The starting design is a nanobody that lays its CDR3 loop along a strand of its target, a PqqD family protein from Deinococcus.

Target sequence: MNQKYEVNPDVLVTDLDDELALLDPHTSRMYTLNAVGRAIWQALRVGGKREDQLVQVVTQEFDVAASQAQADIRTLLGDLDREGLVRRV

Starting nanobody: QVQLVESGGGSVQAGGSLRLSCVASGDTSSIYAMGWFRQAPGKEREGVAALTTGSGNAYYADSVKGRFTVSLDNAKNTVYLQMNSLKPEDTALYYCAAKGSGLLVLLFDDSYDYWGQGTQVTVSA

Structure prediction before any mutation:
């Protein structure tokens, strides 16, 4: 899988301990990410990441099987891309 | 699968209080967030209040801030909406909703996966 994603730099972020609040200033929509989603977002902020790289981040930090992490990451990236919170690179 | 059952609705005079309850059953360990929505006759359904089940952070519509409080009792799998200083414009069918996984758009009904049947709140002038 060669597709990489990076965060949309326009998104405003507030760190709330094990939760992240995101605000899209163009739509005024507010979103939340739980601890796993927060870890994914923070990894994407460092630089563009492939899905398999994000699986590695999640399985190293959380007690979750790689197949479950991959399914959850795929769903989250689809949602984030649909909402314009990440960009394909 | 998650089932949500609301209760506590009723009729009250303006300035009064009501407490709504929503009991969750089924696979409740997968629930990331719970919230309350309302729909007045002829109006679109709108978000009222929500909380995340891990952190307990609560979020409110501007129209209810300072008057309504959402809370969670994890032992009973129950979310509450305490409604104080009620106004006639609070009259609506109130729904409980829950989010399993994925991205949550706060107070946006299309973001929520599970819904209760609703409980009626009527506030007399």
């Amino acid at each position: 899988m060669n597709q990489k994603y990076e965060v949309n730099p326009d998104v405003l972020v507030t760190d709330l301990d094990d939760e992240l609040a995101l605000l899209d200033p163009h739509t005024s929509r507010m979103y939340t990410l739980n601890a796993v989603g927060r870890a994914i977002w923070q990894a994407l902020r460092v630089g563009g990441k492939r899905e398999d790289q994000l699986v590695q981040v999640v399985t190293q930090e959380f007690d979750v099987a790689a197949s479950q992490a991959q399914a959850d990451i795929r769903t989250l990236l689809g949602d984030l891309d649909r909402e314009g919170l990440v960009r394909r690179v | 699968q998650v089932q949500l059952v609301e209760s506590g609705g009723g009729s009250v005079q303006a300035g009064g209080s009501l407490r709504l309850s929503c009991v969750a059953s089924g696979d409740t360990s997968s629930i990331y967030a719970m919230g309350w929505f309302r729909q007045a006759p002829g109006k679109e359904r709108e978000g009222v209040a929500a909380l995340t089940t891990g952190s307990g952070n609560a979020y409110y519509a501007d129209s209810v801030k300072g008057r309504f409080t959402v809370s969670l009792d994890n032992a009973k799998n129950t979310v509450y909406l305490q409604m104080n200083s009620l106004k006639p414009e609070d009259t609506a069918l109130y729904y409980c909703a829950a989010k399993g996984s994925g991205l949550l758009v706060l107070l946006f009904d299309d973001s929520y996966d599970y819904w209760g049947q609703g409980t009626q709140v009527t506030v007399s002038a």

Residues are numbered sequentially along each chain, without an antibody numbering scheme. The binder's Leu104 and Leu106 make backbone hydrogen bonds with the target's Thr32 and Met30, while its Leu103 rests against target Tyr31 and the helix bearing Asp79, Leu80 and Glu83. From CDR1, Tyr32 reaches target residues 32 to 34, and from CDR2, Thr52, Ser55 and Tyr59 hydrogen-bond to target Glu19.

All structures and outcomes here are computed predictions, untested by experiment. Each candidate is compared with its parent, the best design up to that point.

Q: What happens with arginine in place of the binder's Leu106, in CDR3?

A: Computed binding goes up sharply, and this candidate becomes the parent. The leucine lay against target Met30 and Thr32. The arginine lies along Tyr31 and forms a salt bridge with Glu83, which probably outweighs the nearby positive charge of target Arg29. The pose shifts too: binder Leu103 leaves Tyr31 and Asp79 and pairs its backbone with target Asn34.

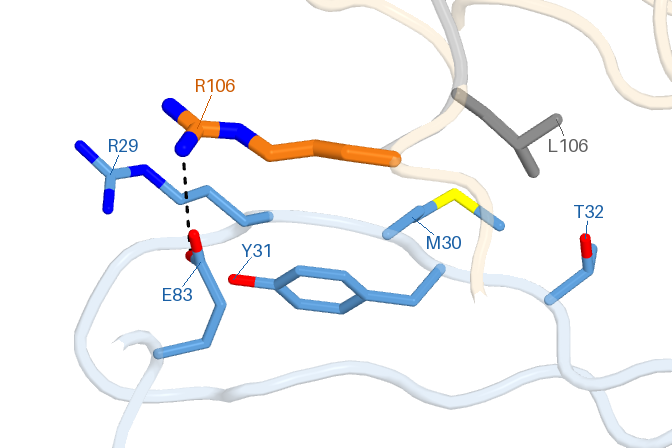
Arginine in place of Leu106, with the old side chain gray, the new one orange, and target residues, including Arg29, Tyr31 and Glu83, blue. Only one of the repeated predictions is pictured each time, with dashes for its possible hydrogen bonds; some don't hold up in repeat predictions, and the text doesn't count them.

Q: And asparagine in place of Thr52, in CDR2?

A: The candidate comes out behind in the prediction. Asparagine keeps the hydrogen bond to target Glu19 but loses threonine's contact with target Thr32, perhaps because its shape fits less snugly.

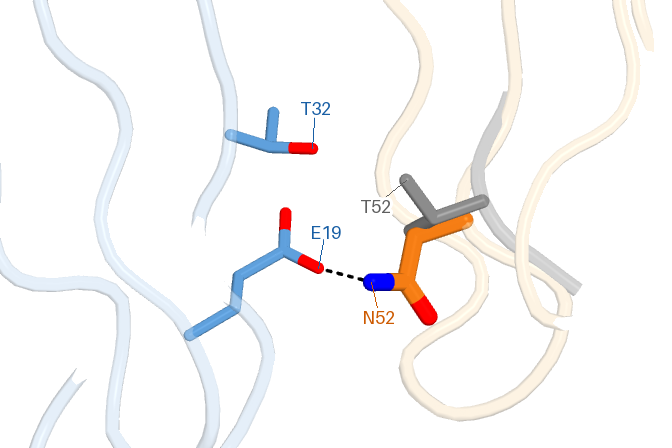
Asparagine in place of Thr52, with target Glu19 and Thr32.

Q: What about arginine in place of Leu103, in CDR3?

A: The modelled interface deteriorates. Leucine touches the target's Asn34, Val36, Asp72 and Leu76. Arginine gains a salt bridge with Asp72 but keeps only its backbone bond to Asn34. A charge may be poorly accommodated beside the hydrophobic Val36 and Leu76.

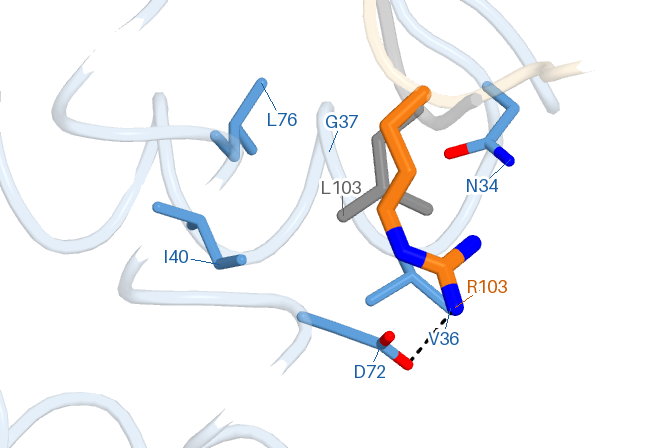
Arginine in place of Leu103, with target Asn34, Val36, Asp72 and Leu76.

Q: Does isoleucine in place of Val105, also in CDR3, matter?

A: The prediction is essentially unchanged, and valine stays. Both residues hydrogen-bond to target Thr32 through the backbone, so an extra carbon in the side chain seems to have little to do.

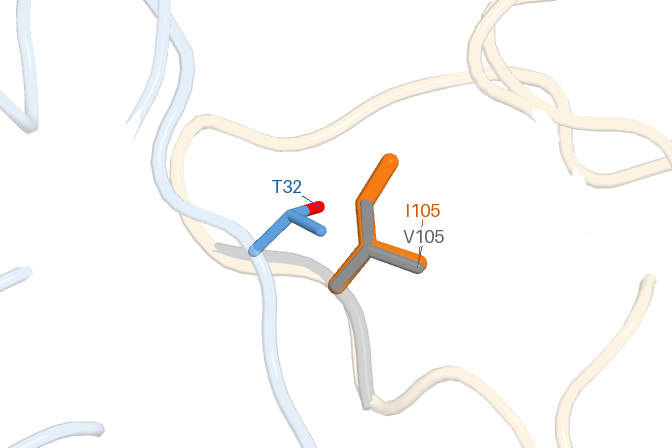
Isoleucine in place of Val105, with target Thr32.

Q: Suppose we put glycine in place of Ser55, in CDR2?

A: Computed binding holds level, and the parent stands. Serine's hydrogen bond to target Glu19 disappears, and glycine only grazes Asp18 and Glu19. That bond appears dispensable, possibly because Glu19 has other partners.

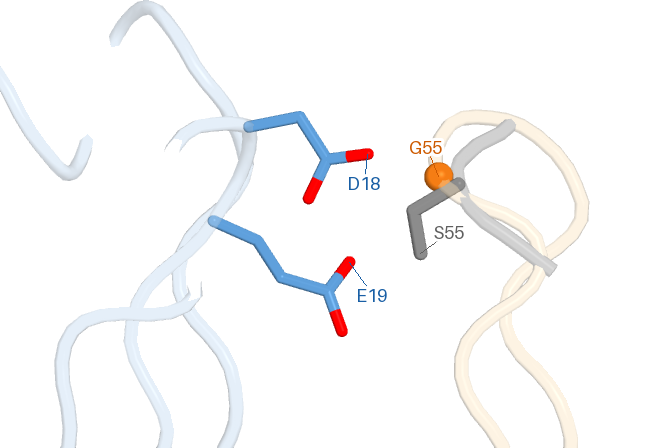
Glycine in place of Ser55, with target Asp18 and Glu19.

Q: What does serine in place of Gly102 do in CDR3?

A: The modelled interface improves, making this the new parent. Glycine hardly reached target Asn34, whereas serine hydrogen-bonds to it through the backbone. Being less flexible, serine may steady the loop in a suitable shape. Binder Tyr59 also gains contact with target Met30.

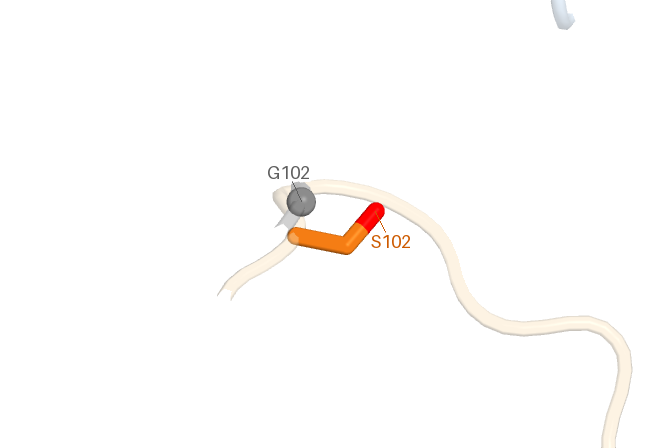
Serine in place of Gly102, with no target residue near enough to be drawn.

Q: How do two CDR3 edits fare together, isoleucine in place of Val105 and isoleucine in place of Leu107?

A: Computed binding goes down, and neither is kept. Both positions retain their backbone bonds, and Ile107 touches target Met30, Tyr31 and Thr32 as leucine did. Elsewhere, binder Tyr32, Asn57 and Tyr59 lose contact with target Asn34, Glu19 and Leu16, respectively. Since Ile105 alone was neutral in the earlier parent, suspicion falls on Ile107, though it is not tested alone.

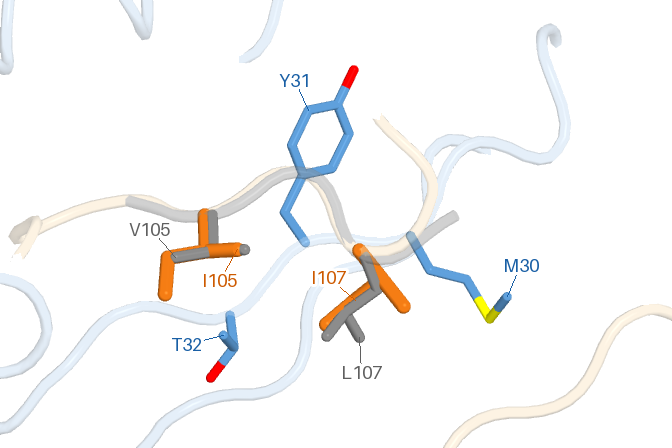
Isoleucine in place of both Val105 and Leu107, with target Met30, Tyr31 and Thr32.

Q: What of methionine in place of Leu103, with phenylalanine in place of Leu107?

A: This pair comes out far behind in the prediction. Both keep the leucines' contacts, and methionine adds target Asp72. However, binder Ser102 loses its bond to target Asn34, and binder Tyr59 leaves Leu16 and Met30. The new shapes may disturb their neighbours, but we cannot tell which edit is responsible.

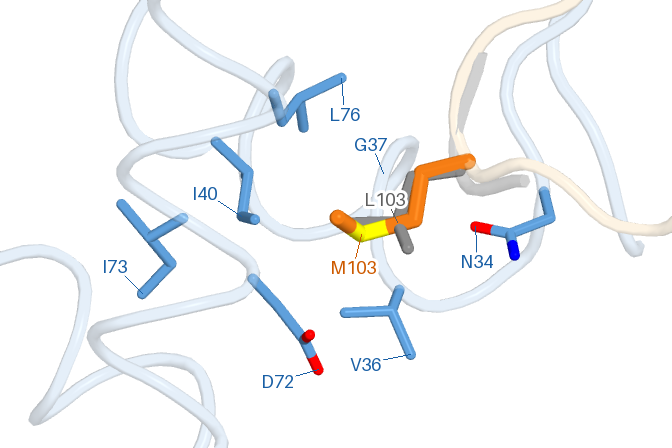
Methionine in place of Leu103, with target Asn34, Val36, Asp72 and Leu76.

Q: Would threonine in place of Ser55 change anything?

A: The modelled interface is about as good as before, so serine remains. Threonine preserves the hydroxyl and the hydrogen bond to target Glu19, and adds some contact with it. Together with the glycine result, this suggests a position tolerant of small residues.

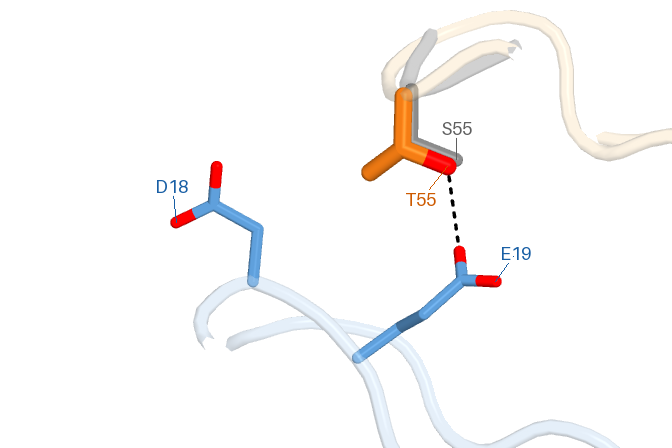
Threonine in place of Ser55, with target Asp18 and Glu19.

Q: What if we return to leucine in place of Arg106?

A: Computed binding drops steeply, and the binder can no longer be placed reliably. Leucine cannot form arginine's salt bridge with target Glu83, which supports the idea that this charge pair anchors the loop.

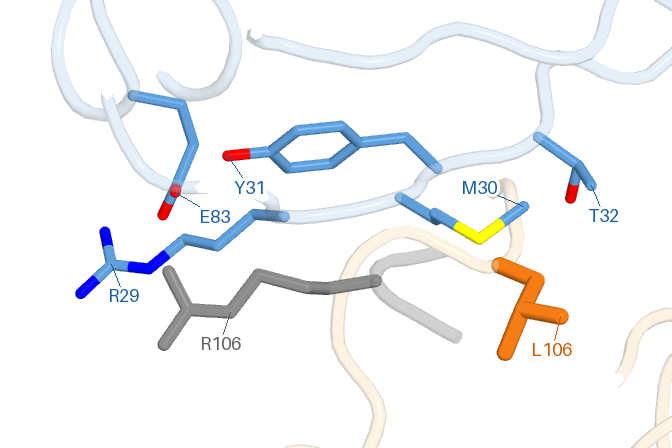
Leucine in place of Arg106, laid onto the parent's pose, with target Arg29, Tyr31 and Glu83.

Q: How about phenylalanine in place of Thr52, with asparagine in place of Phe108 in CDR3?

A: The candidate falls far behind in the prediction, with no dependable binding arrangement. In the parent, Thr52 bonds to target Glu19 and Phe108 leans on target Met30. A ring may crowd the first site, and a polar amide may cover the second poorly; either could be the cause.

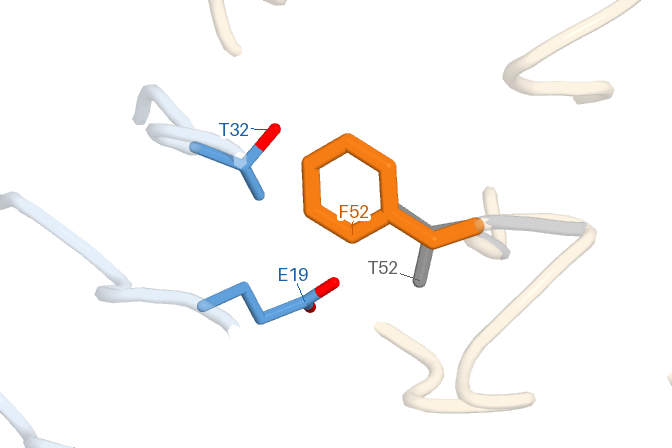
Phenylalanine in place of Thr52, laid onto the parent's pose, with target Glu19 and Thr32.

Q: With Ser102 now present, how does arginine in place of Leu103 fare?

A: The modelled interface deteriorates badly. The salt bridge with target Asp72 forms again, but leucine's side-chain contacts with Asn34 and Val36 are lost. In both parents, this site seems to prefer a hydrophobic fit to a charge pair.

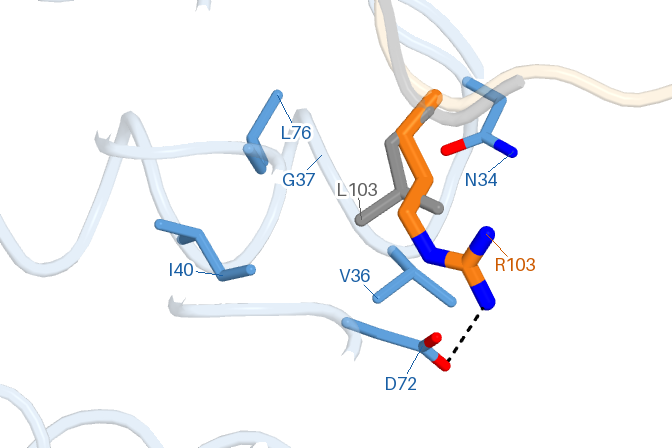
Arginine in place of Leu103, with target Asn34, Val36, Asp72 and Leu76.

Q: And asparagine in place of Thr52, in this parent?

A: Computed binding goes down here too. Both residues touch and hydrogen-bond to target Glu19, so the contacts do not explain the difference.

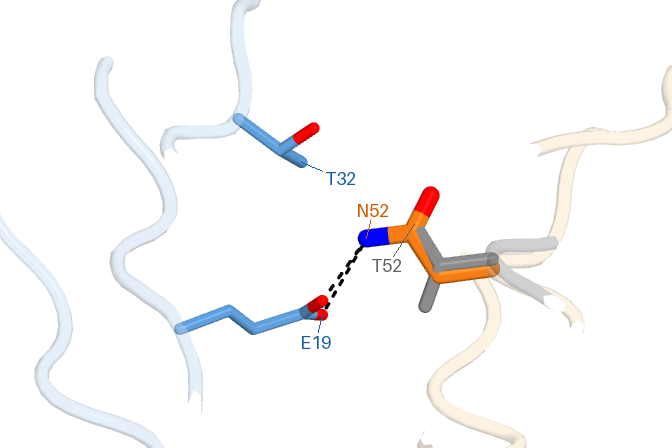
Asparagine in place of Thr52, with target Glu19 and Thr32.

Q: What follows from isoleucine in place of Leu104, in CDR3?

A: The prediction scarcely moves, and leucine is retained. Both side chains sit against target Tyr31 and Leu33, with isoleucine trading Leu80 for Leu76. This hydrophobic pocket between strand and helix apparently accepts either shape.

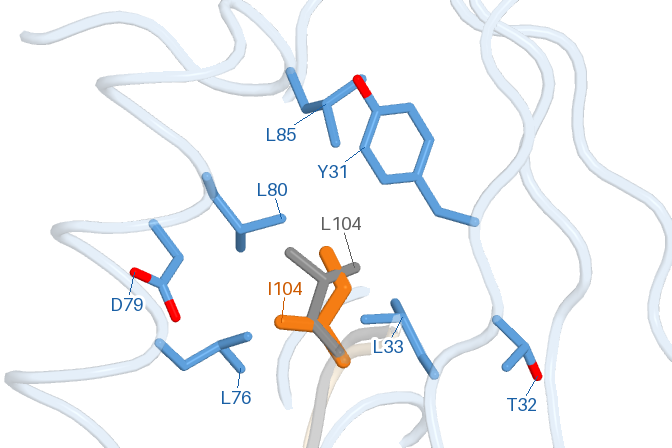
Isoleucine in place of Leu104, with target Tyr31, Leu33, Leu76 and Leu80.

Q: And glutamate in place of Leu104?

A: Computed binding goes down heavily, and the pose becomes uncertain. A carboxylate would be costly to bury among target Tyr31, Leu33 and Leu80, and nearby Asp79 may repel it.

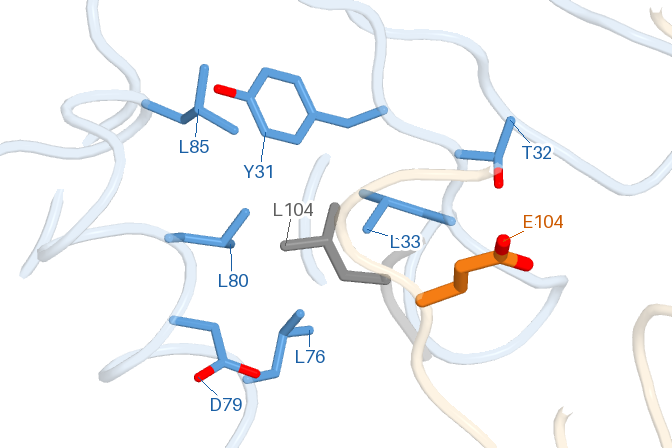
Glutamate in place of Leu104, with target Tyr31, Leu33, Asp79 and Leu80.

Q: What happens with lysine in place of Thr52?

A: It comes out far behind in the prediction. Lysine turns the hydrogen bond with target Glu19 into a salt bridge and also bonds to target Thr32. Those contacts look favorable and do not account for the loss; the side chain may simply be too long.

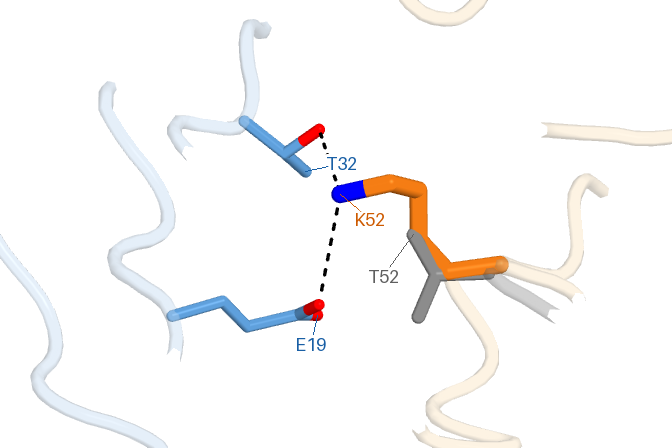
Lysine in place of Thr52, with target Glu19 and Thr32.

Q: What about valine in place of Thr52, with asparagine in place of Ser101 in CDR3?

A: The candidate comes out ahead in the prediction, and both edits are kept. Valine still touches target Glu19 but cannot hydrogen-bond to it, while neither residue at 101 makes steady target contact. Valine shares threonine's compact, branched shape, which may matter more than the hydroxyl. Still, Asn101 could act through the loop's conformation, so neither edit can claim the gain alone.

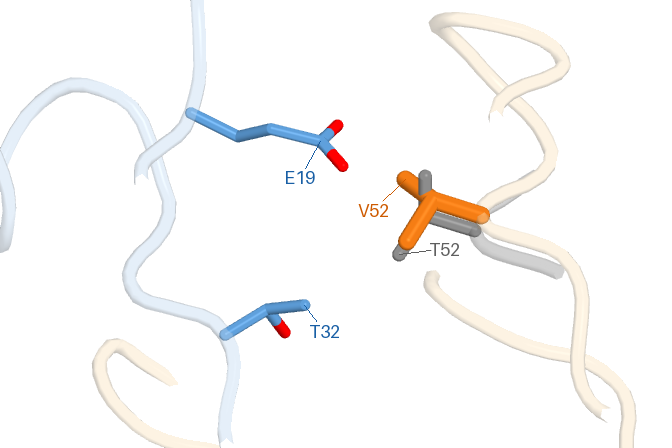
Valine in place of Thr52, with target Glu19 and Thr32.

This candidate is the best overall, carrying Val52, Asn101, Ser102 and Arg106. Its interface is modelled with confidence, and its predicted binding is far better than the starting design's.

Final nanobody: QVQLVESGGGSVQAGGSLRLSCVASGDTSSIYAMGWFRQAPGKEREGVAALVTGSGNAYYADSVKGRFTVSLDNAKNTVYLQMNSLKPEDTALYYCAAKGNSLLVRLFDDSYDYWGQGTQVTVSA

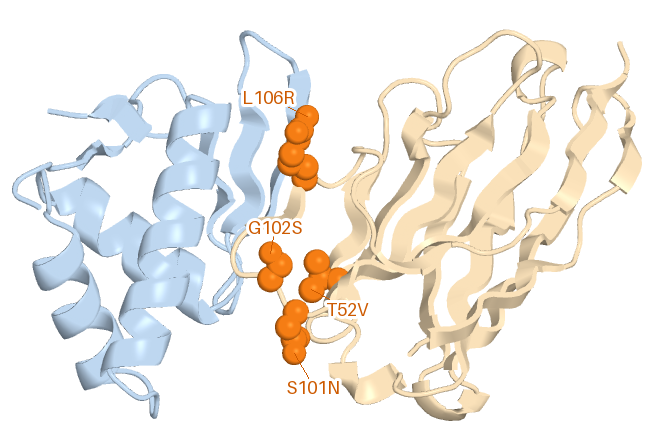
The final complex, with the target pale blue, the binder pale orange, and side chains that differ from the start as orange spheres.

So what does this target want? The predictions favor a CDR3 running along its strand, with the backbones of binder residues 102 and 103 bonded to Asn34, 105 to Thr32, and 107 to Met30. They favor serine over glycine at 102, leucine at 103 against Val36 and Leu76, leucine or isoleucine at 104 among Tyr31, Leu33 and the helix, and above all arginine at 106, paired with Glu83. Leu107 and Phe108 cover Met30 and seem worth keeping, though they were changed only alongside other edits. In CDR2, Ser55, Asn57 and Tyr59 bond to target Glu19, with 55 accepting other small residues and 52 best kept compact and branched.

The predictions disfavor arginine at 103, glutamate at 104, leucine at 106, and asparagine or lysine at 52. A salt bridge alone is no guarantee: those from positions 52 and 103 both come with weaker computed binding.